# A nanobody against a Dysgonomonas cupin protein

The target was a cupin domain-containing protein from Dysgonomonas.

Target sequence: MDKISSKPFFISNQEPVYTIDKGVTRQFIGYTNDLMTVKVMFEKGAIGYLHKHVHTQSAYIAAGKFEVMINGETKVLIAGDGFLAESNIEHGVVCLESGIIIDTFTPIRKDFYETIKE

Starting nanobody, numbered sequentially along the chain: QVQLVESGGGLVQPGRSLRLSCAASGYTISTSAMAWYRQAPGKQRELVASIFFAGETDYADSVKGRFTISRDNGKNTVYLQMNSLKPEDTAVYYCNVILRGYWGQGTQVTVSS

This is the structural model for those sequences.
């Protein structure tokens, strides 16, 4: 049985914070084999470089201000906004004001899961 | 495919000015953030100036008030106006597509008597 499942609750001040890149950290909110939601914290000037992946990504801007490119089109997004990156659609972000993006992927980002310790 | 070509570097005396250009092809510079970086011999590459999609700019403290980043979308070119040059500004200057991490070949700026 290759079932993957996180705990049912995310208590932000109790969960590990993982360093991803300069000015970018992540916490795992919840996941199963079918989906994963992560909280990504960005400092001003931090870069989520353009990339693509097979996973569909739905993102919500919880705080801050971001320049977001999806498939060559750019918008400035603020708290309350969001974006959709369908499978293999190139996307990236530049953090203009320190903030938080909540990312949900389907299926699970196994590459992220494999970074979890303990 | 993306190409970035920097030009306008050279040898100048302290207190003088230079304007660097970065001509882009295969990429439309108006669509996202662009930056200038510099690297002095034996030092790490450092961010000098950024210009963002909506036109906002940001500068390293060491160049604030002396350098100005701008772009001409019609020419698909990013500029760095460098005034009141100091010997400490001596470096290879690189244009950068921030979101893609693409770099030009660089242009040498030398500030010396």

All structures and effects described here are computed predictions, and none was measured in an experiment.

## CDR3 and the edge of CDR2

The first mutant changed R to K at position 100, in CDR3, where the arginine lay against target L50 and formed a salt bridge with target E90. This was predicted to diminish binding greatly, and no reliable complex emerged. Lysine keeps the charge, so the site probably also depended on arginine's reach and its flat, hydrogen-bonding guanidinium group.

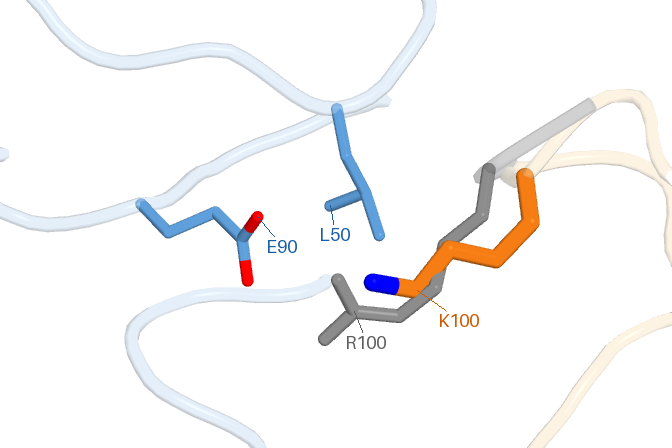
R to K at position 100 beside target L50 and E90, with the old side chain gray, the new one orange and target residues blue. Each close-up shows one of several predicted models, with close polar atoms joined by dashes; the discussion ignores those that don't recur across predictions.

Next came E to Y at position 56, in CDR2, with G to M at position 101, in CDR3. The glutamate had formed a salt bridge with target K65, and the glycine had grazed target Y49. The pair was predicted to diminish binding and left the binder's placement uncertain. Lost charge or added bulk could have been responsible.

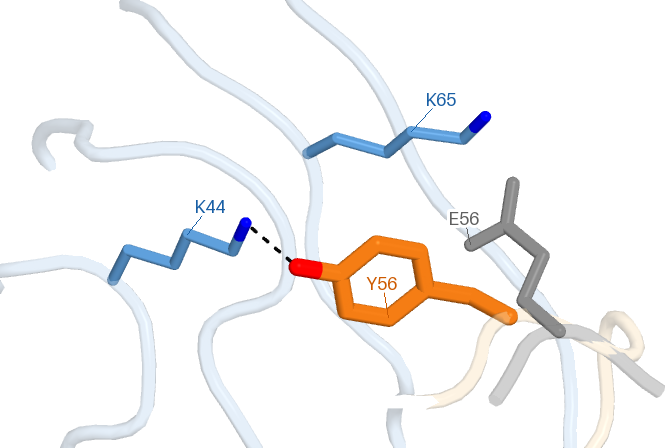
E to Y at position 56, with target K44 and K65.

D to Y at position 58 replaced a CDR2 aspartate in slight contact with target K44. Predicted binding was sharply diminished, with no dependable model of the complex. A small acid may have suited the nearby lysine better than a large neutral ring.

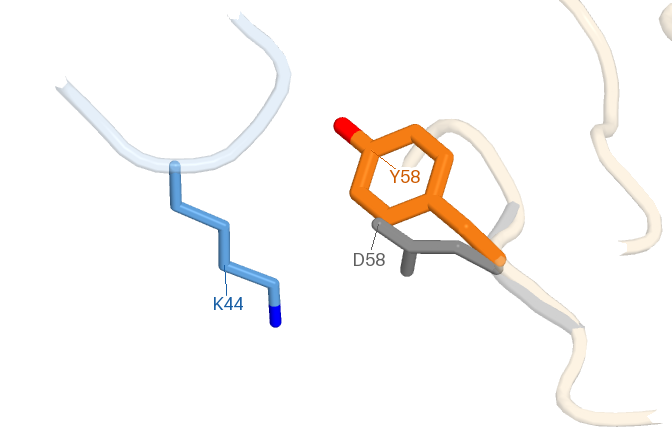
D to Y at position 58 near target K44, with the mutant laid onto the earlier design's pose.

## CDR1 and neighbouring CDR2 residues

One mutant combined T to Y at position 31, in CDR1, with G to V at position 101. Binder T31 had made a backbone hydrogen bond to target T74, while G101 had brushed target Y49. Together the mutations were predicted to diminish binding severely, and the pose became uncertain. Either larger residue might have crowded the interface.

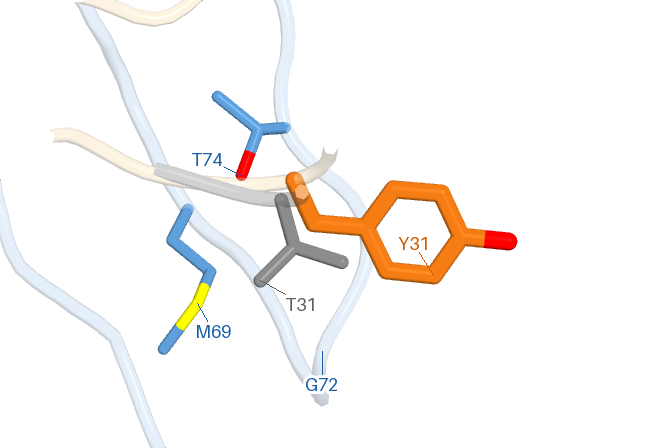
T to Y at position 31, with target M69, G72 and T74.

S to H at position 32, in CDR1, accompanied F to V at position 52, in CDR2. The serine had lightly touched target E67, M69 and T74, and the phenylalanine had rested on target V94 and L96. The prediction was for diminished binding, without a trustworthy pose. Valine may have covered the hydrophobic patch poorly, or histidine may have lacked room.

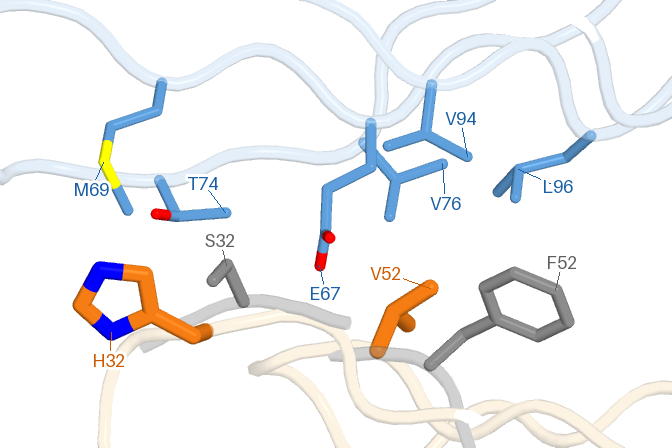
F to V at position 52 and S to H at position 32, with target E67, M69, T74, V76, V94 and L96.

The same serine, next to target E67, M69 and T74, was then changed alone, S to R at position 32. A large drop in binding was predicted, and the binder found no convincing placement. Although arginine could in principle pair with target E67, both substitutions here were consistent with a site that preferred a small residue.

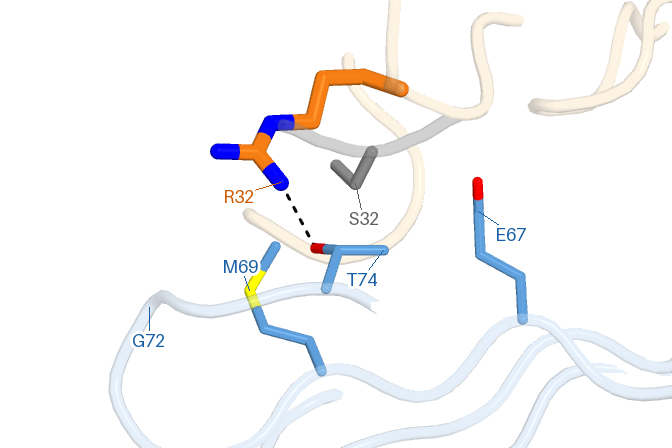
S to R at position 32, with target E67, M69, G72 and T74.

A to V at position 54 enlarged a CDR2 residue that skimmed target E67 and V76. It was predicted to diminish binding, and the complex could not be modelled with confidence. Such light contacts offered no clear explanation.

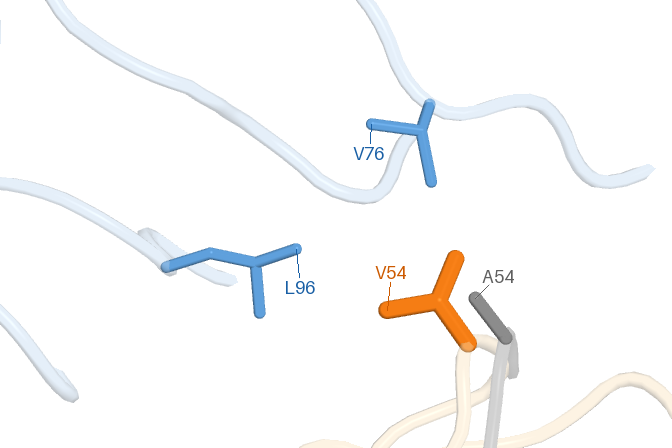
A to V at position 54, with target V76 and L96.

I to V at position 29 shortened a CDR1 residue with no consistent target contact. The mutation was predicted to boost binding, and this mutant became the incumbent. Valine made no consistent contact either, so any benefit was presumably indirect, perhaps through the conformation of CDR1.

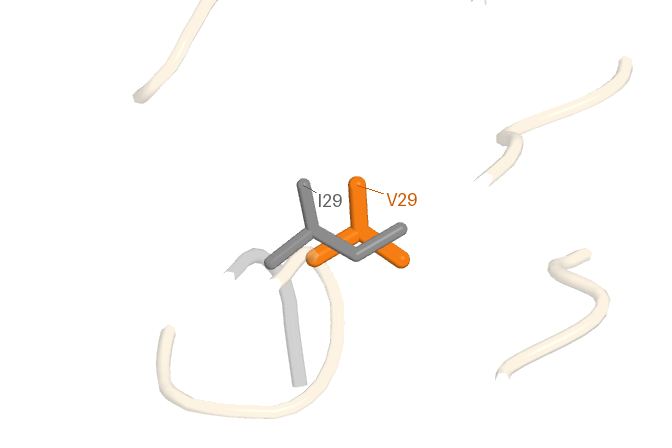
I to V at position 29, with no target residue close enough to be drawn.

With V29 carried forward, A to T at position 54 altered an alanine that now just reached target V76. Predicted binding was essentially unchanged, and the incumbent stayed. Threonine kept the same faint contact. It resembles valine in size, so bulk alone hardly explained the earlier loss; its hydroxyl or the new background may have mattered.

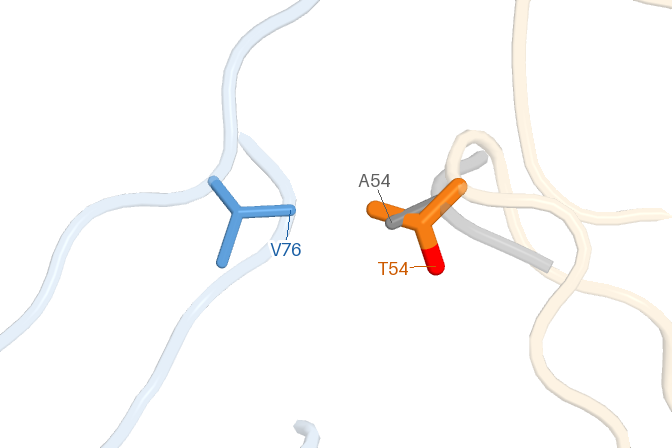
A to T at position 54, with target V76.

## Hydrophobic contacts of the three loops

F to W at position 52 was paired with L to I at position 99. Binder F52 had covered target V94 and L96. Binder L99, in CDR3, had nestled among target L50, M69, G92, V93 and V94, with a main-chain hydrogen bond to L50. The combination was predicted to diminish binding markedly. Both new residues kept the same partners, so the contacts did not explain the loss, though one or both shapes may have fitted less well.

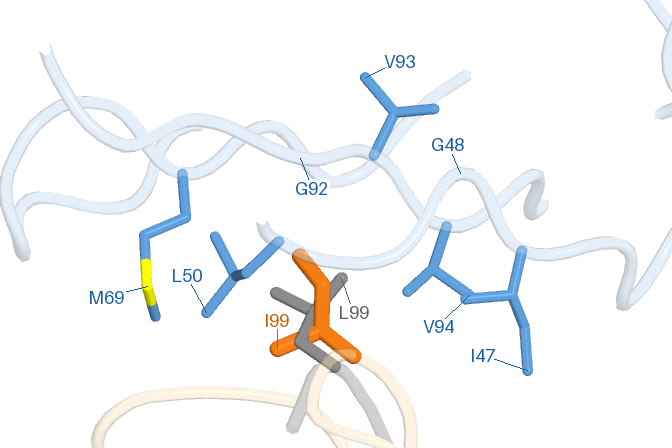
L to I at position 99, with target I47, G48, L50, M69, G92, V93 and V94.

Another mutant joined A to L at position 33, in CDR1, with L to V at position 99. The alanine had made a backbone hydrogen bond to target E67, and the leucine had occupied the hydrophobic site between target L50 and V94. Binding was predicted to be much diminished, with no reliable pose. Valine might have underfilled that site, or the added leucine might have pushed the backbones apart.

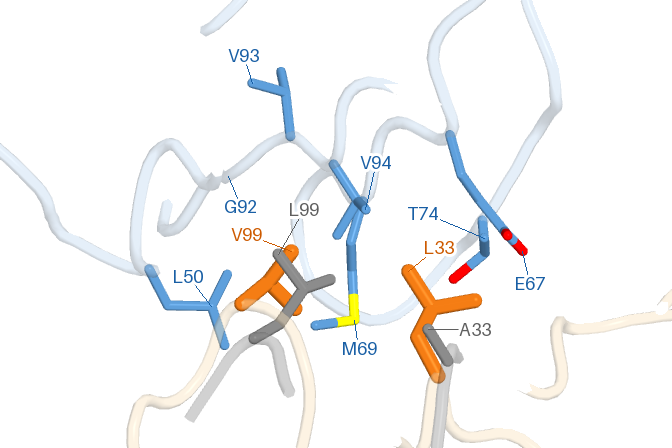
L to V at position 99 and A to L at position 33, with target L50, E67, M69, T74, G92, V93 and V94.

Y to I at position 27 removed a CDR1 ring that only glanced off target M69. This was predicted to diminish binding strongly, leaving the arrangement of the complex in doubt. So slight a contact seemed insufficient to explain the result, and the ring may have supported the loop itself.

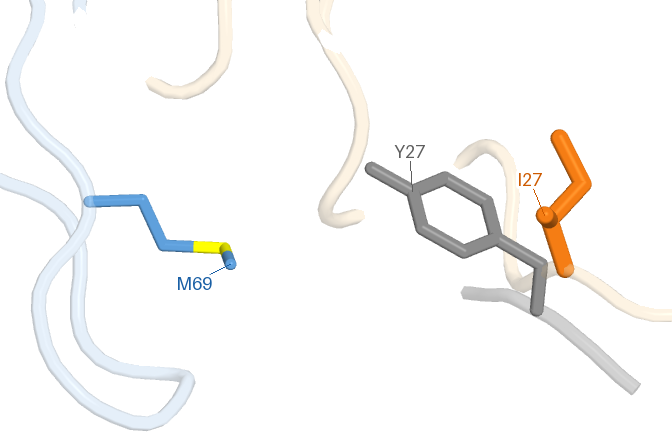
Y to I at position 27, with target M69.

## Position 53 and the flanking contacts

F to L at position 53 changed a CDR2 residue that lay across target E67 and T74 and made a backbone hydrogen bond to E67. A steep decline in binding was predicted. Leucine retained the hydrogen bond and the contact with T74 but no longer packed against E67, suggesting that the flat ring covered this strand surface better.

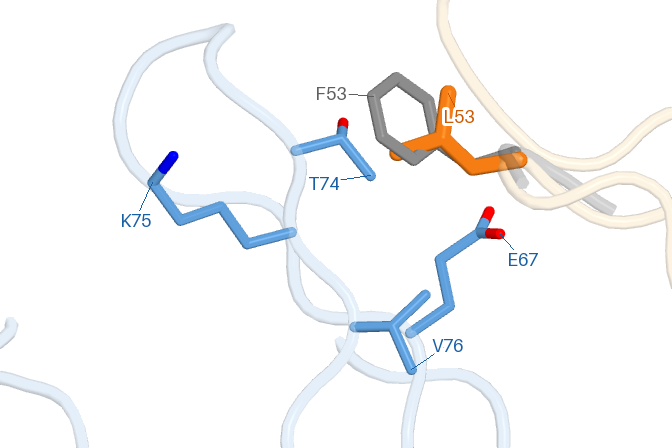
F to L at position 53, with target E67, T74, K75 and V76.

F to I at position 53 replaced the same ring over target E67 and T74. It too was predicted to diminish binding, though less than leucine. Isoleucine preserved the hydrogen bond and packed against both residues, which may have softened the loss without matching an aromatic face.

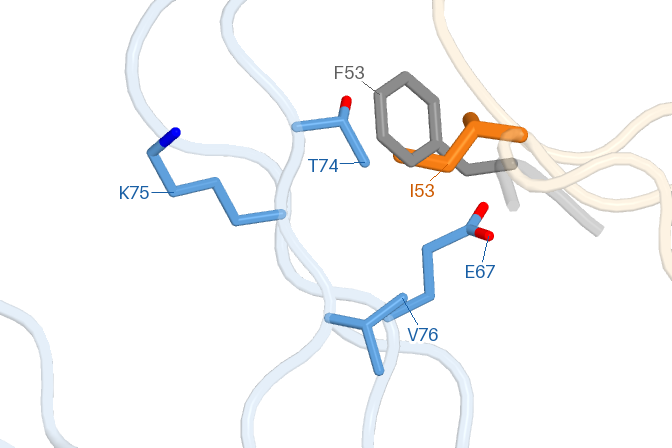
F to I at position 53, with target E67, T74, K75 and V76.

E to D at position 56 came with I to M at position 98, in CDR3. The glutamate had been paired with target K65, and the isoleucine had leaned on target I47 and V94. This mutant was predicted to boost binding and became the incumbent. D56 had no lasting target contact, and M98 packed only against target I47, so the contacts did not account for the gain. Neither mutation could be credited alone, but the salt bridge to target K65 appeared dispensable.

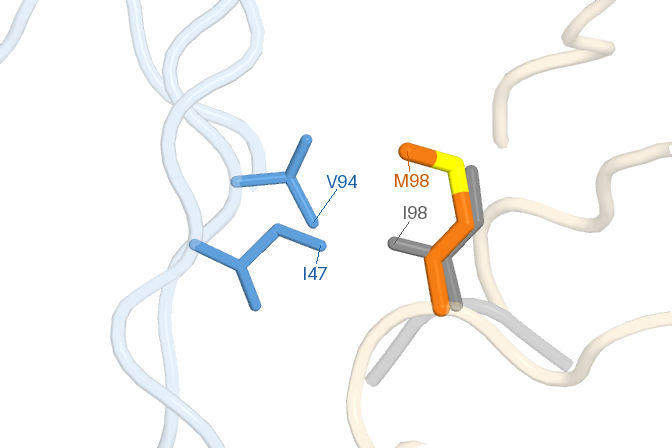
I to M at position 98, with target I47 and V94.

In that background, F to N at position 53 put a small amide in place of the ring on target E67 and T74. Predicted binding was heavily diminished. Like leucine, asparagine kept the backbone hydrogen bond and the T74 contact but lost the packing against E67, again pointing to a need for broad coverage.

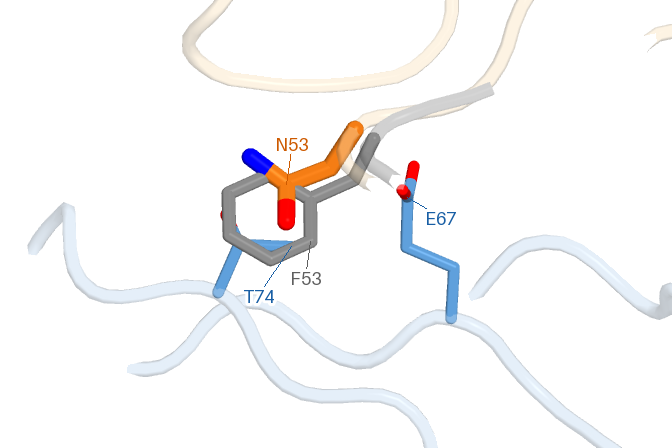
F to N at position 53, with target E67 and T74.

G to P at position 101 replaced the glycine that had scarcely met target Y49. The change was predicted to boost binding and gave a new incumbent. Proline packed against Y49, although a salt bridge that binder D58 had by then formed with target K44 was lost. The compact ring probably suited the tyrosine and may have stiffened CDR3. Methionine and valine had been tried here only alongside other mutations, so their own effects remained unknown.

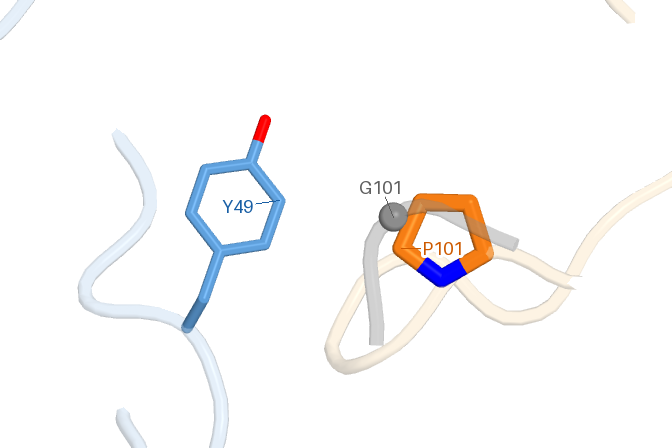
G to P at position 101, with target Y49.

## What the target wants from a binder

The best design overall carried V29, D56, M98 and P101. It was predicted to bind far better than the starting nanobody, and its interface was modelled with confidence.

Final sequence: QVQLVESGGGLVQPGRSLRLSCAASGYTVSTSAMAWYRQAPGKQRELVASIFFAGDTDYADSVKGRFTISRDNGKNTVYLQMNSLKPEDTAVYYCNVMLRPYWGQGTQVTVSS

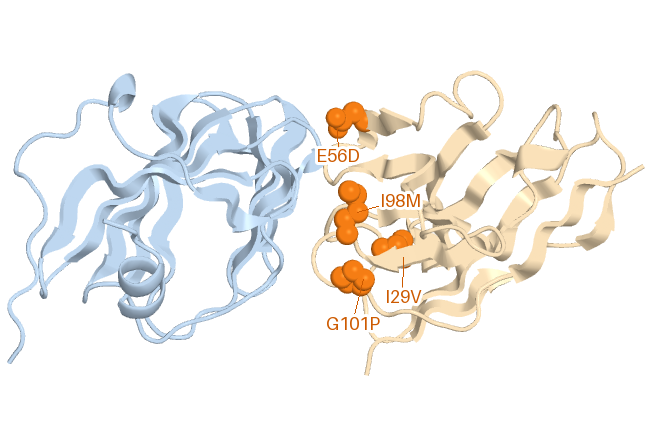
The final complex, with the target pale blue, the binder pale orange and the side chains that differ from the start as orange spheres.

In CDR3, the predictions favored arginine at position 100, pairing with target E90 and both packing against and hydrogen-bonding to target L50. They favored proline at 101 against target Y49 and accommodated methionine at 98 on target I47. Leucine at 99 filled the hydrophobic site around target L50, M69 and V94, although its replacements were never tested alone.

On the target's strands, the predictions favored phenylalanine at binder position 53, over E67 and T74. Binder F52 covered target V94 and L96, while binder T31 and A33 made backbone hydrogen bonds to target T74 and E67; these positions too were changed only in pairs. At the binder's margins, Y27, V29, a small residue at 32, alanine or threonine at 54, and D58 were preferred.

The predictions argued against lysine at 100, aliphatic or small polar residues at 53, isoleucine at 27, arginine at 32, valine at 54 and tyrosine at 58. Keeping the salt bridges to target K44 and K65 seemed less important than preserving the close fit of the central side chains.